The starting design was a 63-residue minibinder that laid two helices against 2-C-methyl-D-erythritol 2,4-cyclodiphosphate synthase from an Actinomycetes bacterium. Every structure and outcome below came from modelling, and none has been tested experimentally.

Target sequence: MNISKLRTGVGVDAHKFGESGPCALAGLQWPETPRLLGHSDGDAAVHALCDAVLSACQLGDVGSFFGVDKPDMVGASGVAMISALRDFVTAKGFVINNVSLQIVGNQPKITLRRDEAQKVLSDALGAPVSVAATTSDEMGFTGRGEGIYVIANALVLAP

Starting binder: GKKYTKEQRKVYIRIIINVYEAYREGGYSKEEIRRRLTELAKLFSKYDDDEEFKYLIEYLLNQ

Folding the sequences together gives this model.
């Protein structure tokens, strides 16, 4: 393996909670958590993941790939978004090695379904996705429970 | 009922075209491209009329 072909990318996304659920996050539905606003029912972890992979590949960002004149992607699941992205970057000759996600917020309780989220996301991406979560110690918009902040890191191998 | 708007459908069509072009430029066979695009289109059309996506894929492969 040529180590000089390794590329990393970082993606971030932040969205505020709406009034009621279910929340789409990390490839799952969370009935007790209010939905995230912004791009409707869009999954902030999926968005961050996609940005990380595209950045690592130097192929732009979610906006340029999905053509966001703010078309509502509510009908497209996080799995569909990841699958389209995976097909695109692999067709360009990249190998996706892995992604790690850090989800900052007070809810949902990611640890209760961590293995389930990791399986859904990994199957869609075709590579391992690790999911971790933490709070911001009651500080900032995440600590006030106003929304969620997600950080994703991707590692790919360039063709 | 439909689950997505006409504007969302345009986005999905654009994605299918972009993915098709990437596969074609990558030298994939028509059979592999058909299979992969068909799987992708099913994810977009789960709750809506998908004959448009089916026709699009065959149009792209046969031009």
């Amino acid at each position: 393996m040529n180590i000089s072909k390794l590329r990393t990318g970082v993606g971030v996304d932040a969205h505020k909670f709406g009034e009621s659920g279910p929340c789409a996050l990390a490839g799952l539905q969370w009935p007790e958590t209010p939905r995230l606003l912004g791009h409707s029912d869009g999954d902030a972890a999926v968005h961050a993941l996609c940005d990380a992979v595209l950045s690592a590949c130097q192929l732009g960002d979610v906006g340029s790939f999905f053509g966001v004149d703010k078309p509502d992607m509510v009908g497209a699941s996080g799995v569909a978004m990841i699958s389209a992205l995976r097909d695109f970057v692999t067709a360009k000759g990249f190998v996706i090695n892995n992604v790690s996600l850090q989800i900052v917020g007070n809810q949902p309780k990611i640890t209760l379904r961590r293995d389930e989220a990791q399986k859904v996301l990994s199957d869609a991406l075709g590579a391992p996705v690790s999911v971790a979560a933490t709070t911001s110690d009651e500080m900032g918009f995440t600590g006030r429970g106003e929304g969620i902040y997600v950080i994703a890191n991707a590692l790919v191998l360039a063709p | 009922g439909k689950k997505y708007t006409k504007e969302q459908r345009k986005v999905y069509i654009r994605i299918i075209i972009n993915v098709y072009e990437a596969y074609r430029e990558g030298g994939y066979s028509k059979e592999e491209i058909r299979r992969r695009l068909t799987e992708l289109a099913k994810l977009f059309s789960k709750y809506d009329d998908d004959e448009e996506f089916k026709y699009l894929i065959e149009y792209l492969l046969n031009q």

On the binder's first helix, Tyr12 lay against the target's Ala76 and hydrogen bonded to its backbone, Ile15 met Phe66, and Ala22 rested on Phe88 and Lys92. Further along, the binder's Tyr23 hydrogen bonded to the target's Asp87 and shared Ala91 with Tyr28 from the connecting loop, while Glu25 formed a salt bridge with Lys92. From the second helix, Leu40, Leu43 and Phe44 covered the target's Val79, Ala80, Ser83 and Ala84. Each step mutated the binder and was compared with the baseline, the best design up to that point.

The first step, Ile15Asn, gave a large predicted loss. Isoleucine had packed against the target's Phe66, and with asparagine the binder could not be placed reliably. Burying a polar amide against an aromatic ring, with little to hydrogen bond to, was probably costly.

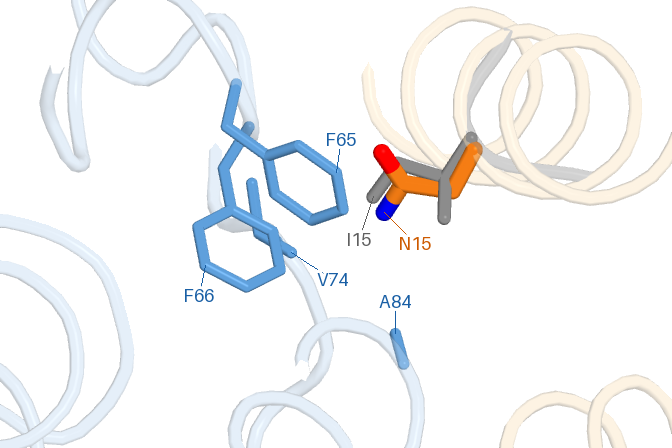
Ile15Asn beside the target's Phe65, Phe66, Val74 and Ala84, with the old side chain gray, the new one orange and target residues blue. Each close-up shows one of several predicted models, with close polar atoms joined by dashes; the text follows the consensus of the predictions, so the two can differ.

Arg14Thr, one position earlier, ranked lower than the baseline. Arginine had only grazed the target's Phe66 and Gly67, and threonine kept no consistent contact, perhaps because it was too short. A salt bridge appeared between the binder's Arg36 and the target's Asp87 but did not make up the difference.

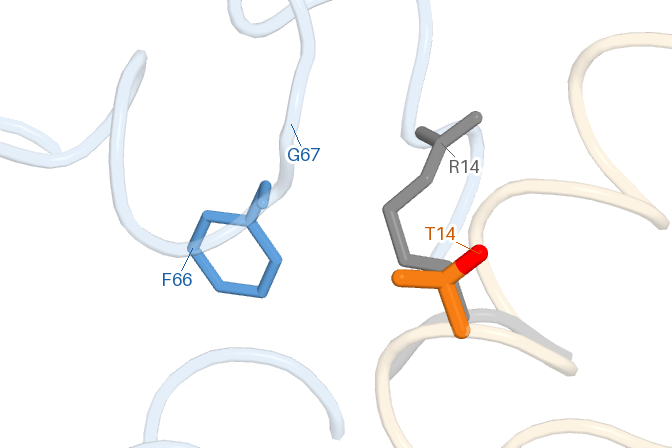
Arg14Thr with the target's Phe66 and Gly67.

With Arg14Tyr, the result was also a predicted loss. The ring packed on the target's Phe66 and Gly67 more fully than arginine had, so the contacts did not explain the ranking.

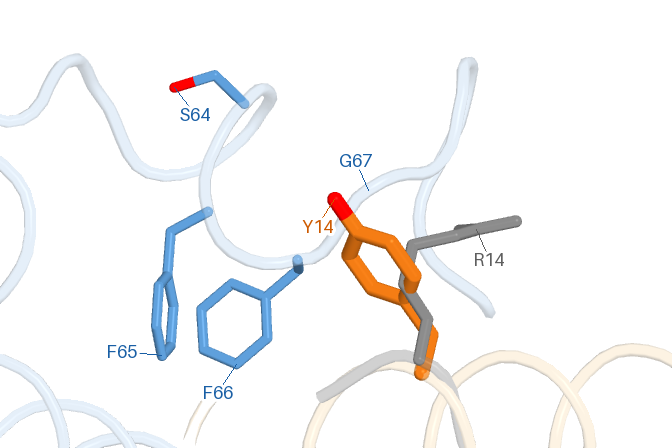
Arg14Tyr next to the target's Ser64, Phe65, Phe66 and Gly67.

Ile15Leu ranked far lower. Leucine reached the target's Phe65 as well as Phe66, but its differently branched shape may have fitted poorly between the two proteins. The binder's Arg36 again paired with the target's Asp87, though it also came near the like charge of the target's Arg86.

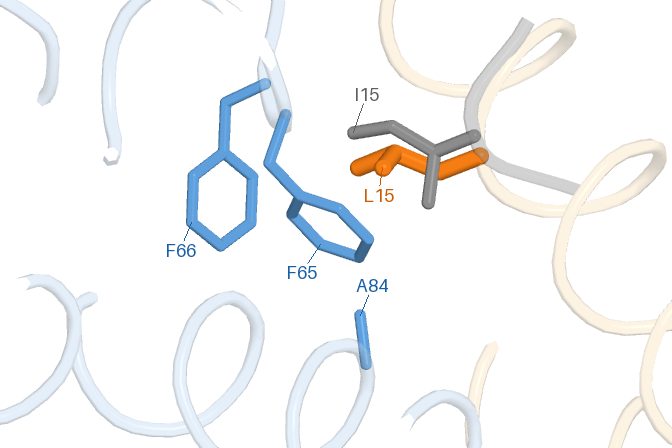
Ile15Leu with the target's Phe65, Phe66 and Ala84.

Next came Arg14Val, a large predicted loss. Like threonine, valine gave up arginine's light touch on the target's Phe66 and Gly67. Both replacements are short and branched at the beta carbon, which helices tend to disfavor, and that may have added to the cost. The starting design remained the baseline.

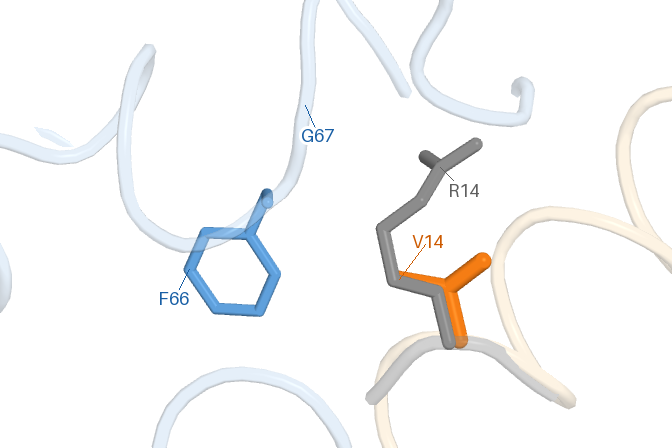
Arg14Val near the target's Phe66 and Gly67.

Ile15Ala produced a predicted gain and became the new baseline. Although smaller than isoleucine, alanine packed on both Phe65 and Phe66 of the target. Its neighbors joined in: the binder's Val11 and Arg14 now packed on Phe66, and Asn18 hydrogen bonded to the backbone of Phe65. The likely reading was that a lone methyl group let the whole helix settle closer. Leucine had touched the same rings without recruiting those neighbors.

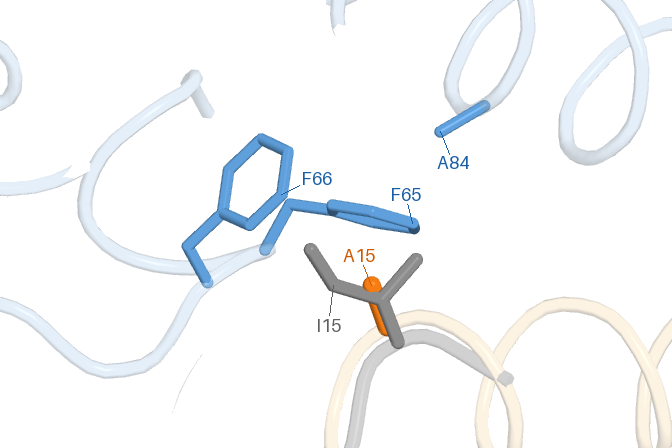
Ile15Ala beside the target's Phe65, Phe66 and Ala84.

On the second helix, Arg36Leu ranked far below this baseline. Arginine had been forming a salt bridge with the target's Asp87, and the leucine variant had no dependable docked arrangement. Leucine could offer nothing to that carboxylate, which suggested that the charge pairing mattered in this design, although an effect on the binder's own fold was also possible.

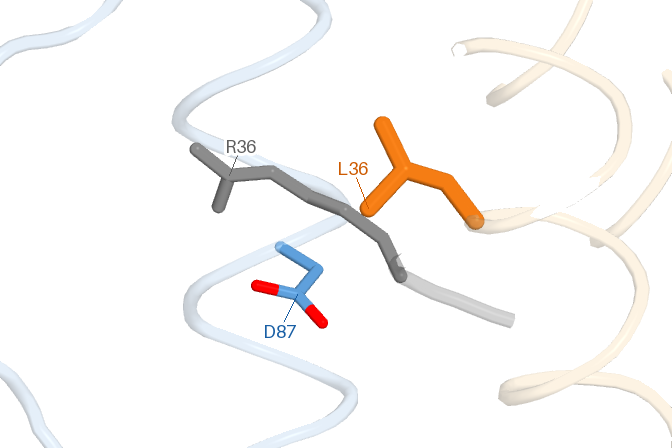
Arg36Leu with the target's Asp87.

A turn further along, Leu40Tyr brought a large predicted loss. Tyrosine kept leucine's packing on the target's Ser83 and Ala84 and added both packing and a hydrogen bond at Asp87. Across the interface, however, the binder's Tyr12 lost its hydrogen bond to the backbone of Ala76, Ala15 came off Phe65, and Val11 picked up Pro71. The larger ring seemed to have shifted the binder, disturbing the fit of the first helix.

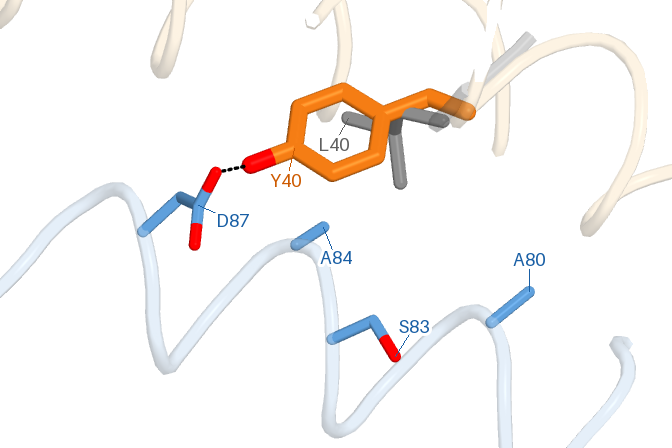
Leu40Tyr against the target's Ala80, Ser83, Ala84 and Asp87.

Tyr23Met ranked higher and was carried forward along with Ala15. Near the end of the first helix, tyrosine had packed on the target's Asp87 and Ala91 and hydrogen bonded to Asp87, whereas methionine kept only Ala91. The salt bridge from the binder's Glu25 to the target's Lys92 disappeared too. The contacts alone did not account for the gain. A flexible nonpolar chain may have suited the small alanine surface better, and exposed polar pairs often contribute little because water competes for them.

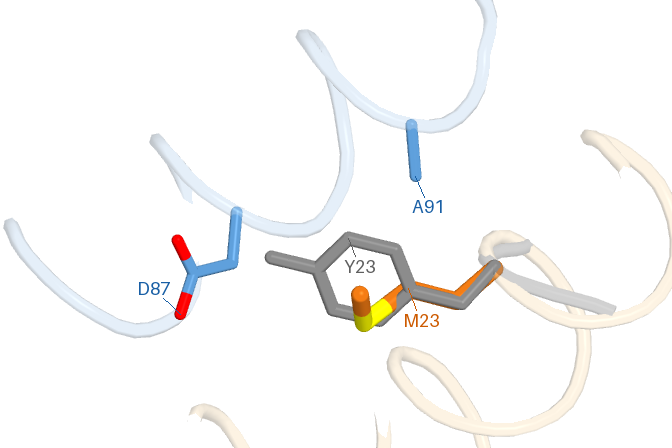
Tyr23Met with the target's Asp87 and Ala91.

Gly26Ala, where the first helix ended, was a predicted loss. Both residues only brushed the target's Ala91, but the binder's Met23 lost its packing there, even as Glu25 regained its salt bridge to Lys92. Glycine can adopt backbone angles at a helix end that are awkward for alanine, so the mutation may have reshaped the turn.

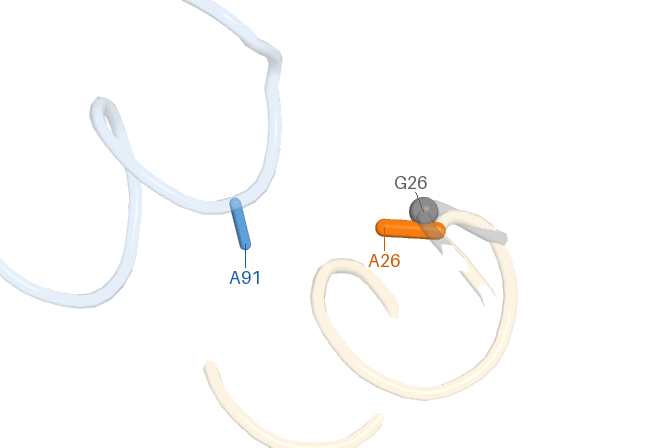
Gly26Ala near the target's Ala91.

The Val11Gln variant ranked below the baseline. Early in the first helix, valine had sat among the target's Phe66, Val68 and Val74. Glutamine traded Val74 for Pro71 and hydrogen bonded to the backbone of Asp72. The binder's Gln8 gained packing on Asp72, as Tyr12 and Phe44 did on Met73, but Tyr12 lost its hold on Ala76 and its hydrogen bonds to the backbone of Gly75 and Ala76. The new contacts with this target loop apparently did not compensate for the old ones.

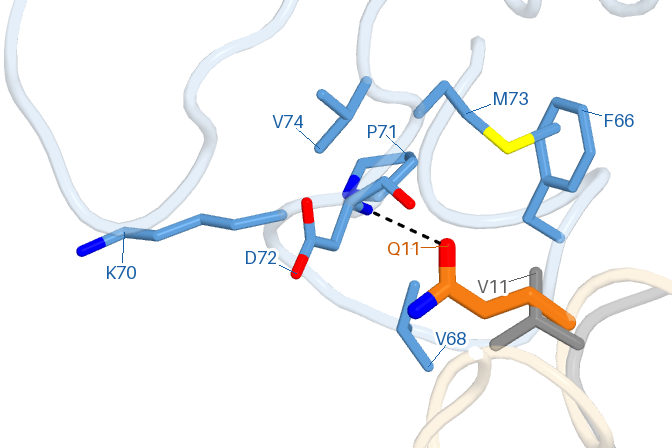
Val11Gln with the target's Phe66, Val68 and the stretch from Lys70 to Val74.

Ala22Gly came with a large predicted loss. Alanine had packed on the target's Phe88 and Lys92, while glycine merely skimmed Ala91 and Lys92. The binder's Val19 also left Phe88, Val11 left Val74 and Phe44 left Ala76, although the Glu25 salt bridge returned. Removing the methyl group probably both emptied a snug contact and loosened the helix.

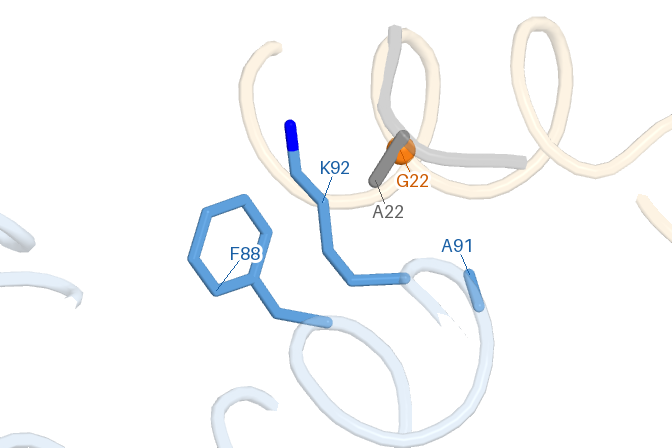
Ala22Gly beside the target's Phe88, Ala91 and Lys92.

At the near end of the first helix, Gln8Tyr ranked lower. Glutamine had lightly touched the target's Val74 and Gly75, and tyrosine instead made glancing contact with His39, Ser40, Asp41 and Met73. The ring found no firm seat, and the binder's Tyr12 lost its hydrogen bonds to the backbone of Gly75 and Ala76, a plausible source of the drop.

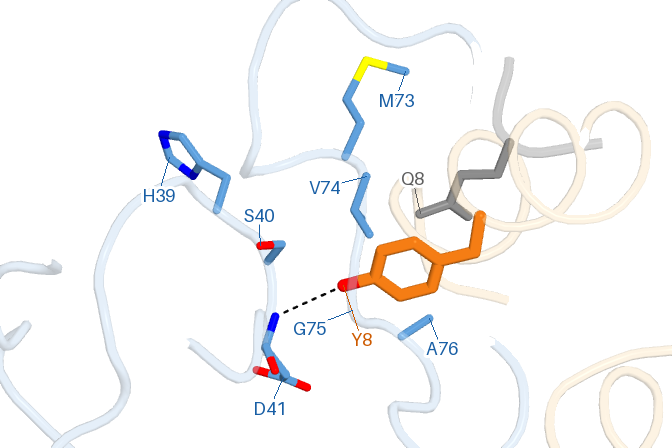
Gln8Tyr with the target's His39 to Asp41 and Met73 to Ala76.

Ala15Val registered a predicted loss. Valine kept the target's Phe66 but not Phe65. The binder's Arg14 came off Phe66, Val11 gave up Val74, and Tyr12 took up Val74 while losing its hydrogen bond to Gly75. This supported the idea that space at position 15 was tight, since even a modest increase in bulk undid some of the surrounding contacts.

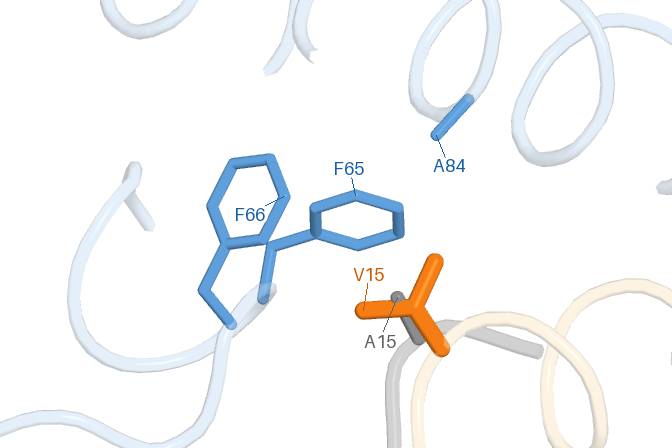
Ala15Val against the target's Phe65, Phe66 and Ala84.

Gln8Asn ranked lower as well. The shorter amide turned a light touch into a hydrogen bond with the backbone of the target's Val74, and the binder's Glu25 again paired with Lys92. But the binder's Val11 moved from Val74 to Met73, Tyr12 lost its bond to Gly75, and Phe44 lost Ala76. As with tyrosine here, the mutation appeared to unsettle the way the binder held this loop.

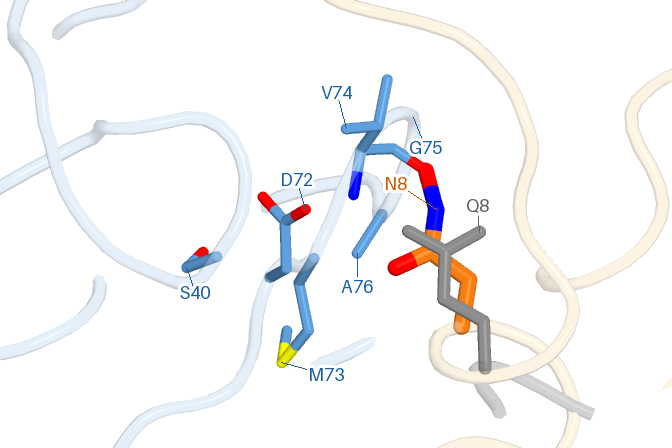
Gln8Asn near the target's Ser40 and Asp72 to Ala76.

Leu40Tyr, repeated with Met23 now in place, was again a large predicted loss. This time tyrosine packed on the target's Ala84 and Asp87, without leucine's Ser83 contact or a hydrogen bond. The binder's Val11 exchanged Val74 for Pro71, Tyr12 lost its bond to Gly75, and Phe44 left Ala76. Distant disruption in both backgrounds suggested that the ring was too bulky for this spot.

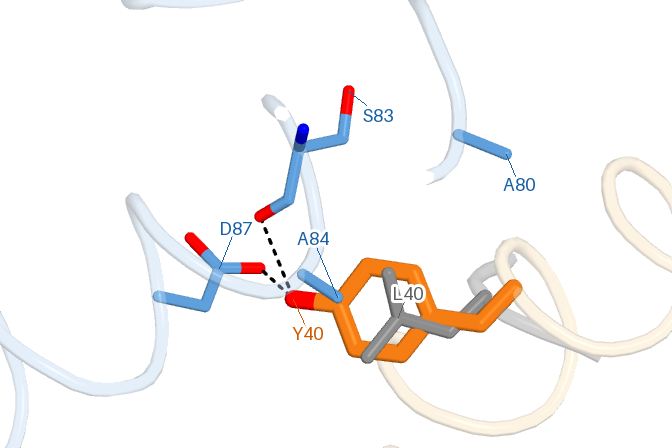
Leu40Tyr in the Met23 background, with the target's Ala80, Ser83, Ala84 and Asp87.

Val11Glu ranked lower than the baseline. Glutamate still packed on the target's Phe66 and Val68 but lost Val74, while the binder's Tyr12 lost its bond to Gly75 and Phe44 came away from Ala76. Since neutral glutamine had also ranked lower, charge was unlikely to be the whole explanation. A longer, polar side chain seemed a poor match for this nonpolar patch.

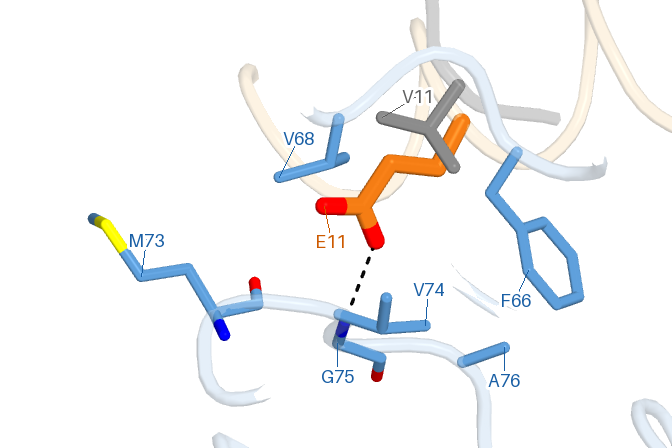
Val11Glu with the target's Phe66, Val68 and Met73 to Ala76.

The best design overall was Ile15Ala + Tyr23Met, which ranked far higher than the start and had a confidently predicted interface.

Final binder: GKKYTKEQRKVYIRAIINVYEAMREGGYSKEEIRRRLTELAKLFSKYDDDEEFKYLIEYLLNQ

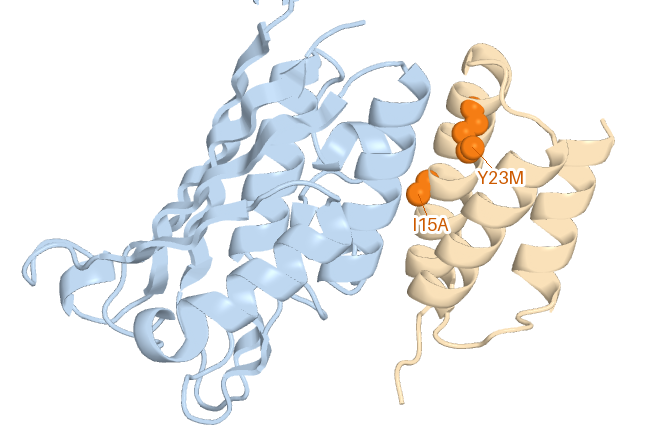
The final complex, with the target pale blue, the binder pale orange and the side chains of Ile15Ala + Tyr23Met as orange spheres.

For this target, the predictions favored close, mostly nonpolar packing around its Phe65, Phe66 and Phe88. On the binder, that meant alanine at 15 and 22, a compact hydrophobic valine at 11, and Val19 against Phe88. Polar backbone contacts framed this packing, with the binder's Tyr12 bonding to the target's Gly75 and Ala76, and Asn18 to Phe65. Methionine was preferred to tyrosine at 23, where it joined Tyr28 on the target's Ala91. The second helix supplied hydrophobic cover through Leu40, Leu43 and Phe44, though only Leu40 of these was varied. The binder's Gln8, Arg14, Gly26 and Arg36 were best left alone among the options tried, even though Arg36 was not among the final design's main contacts.

The predictions argued against anything larger than alanine at binder position 15, polar replacements at 11, short branched residues at 14, glycine at 22 and tyrosine at 40. They also gave little reason to chase an extra hydrogen bond or the salt bridge to the target's Lys92: several variants gained one and still ranked lower, often while loosening the binder's hold on the target's Val74 to Ala76.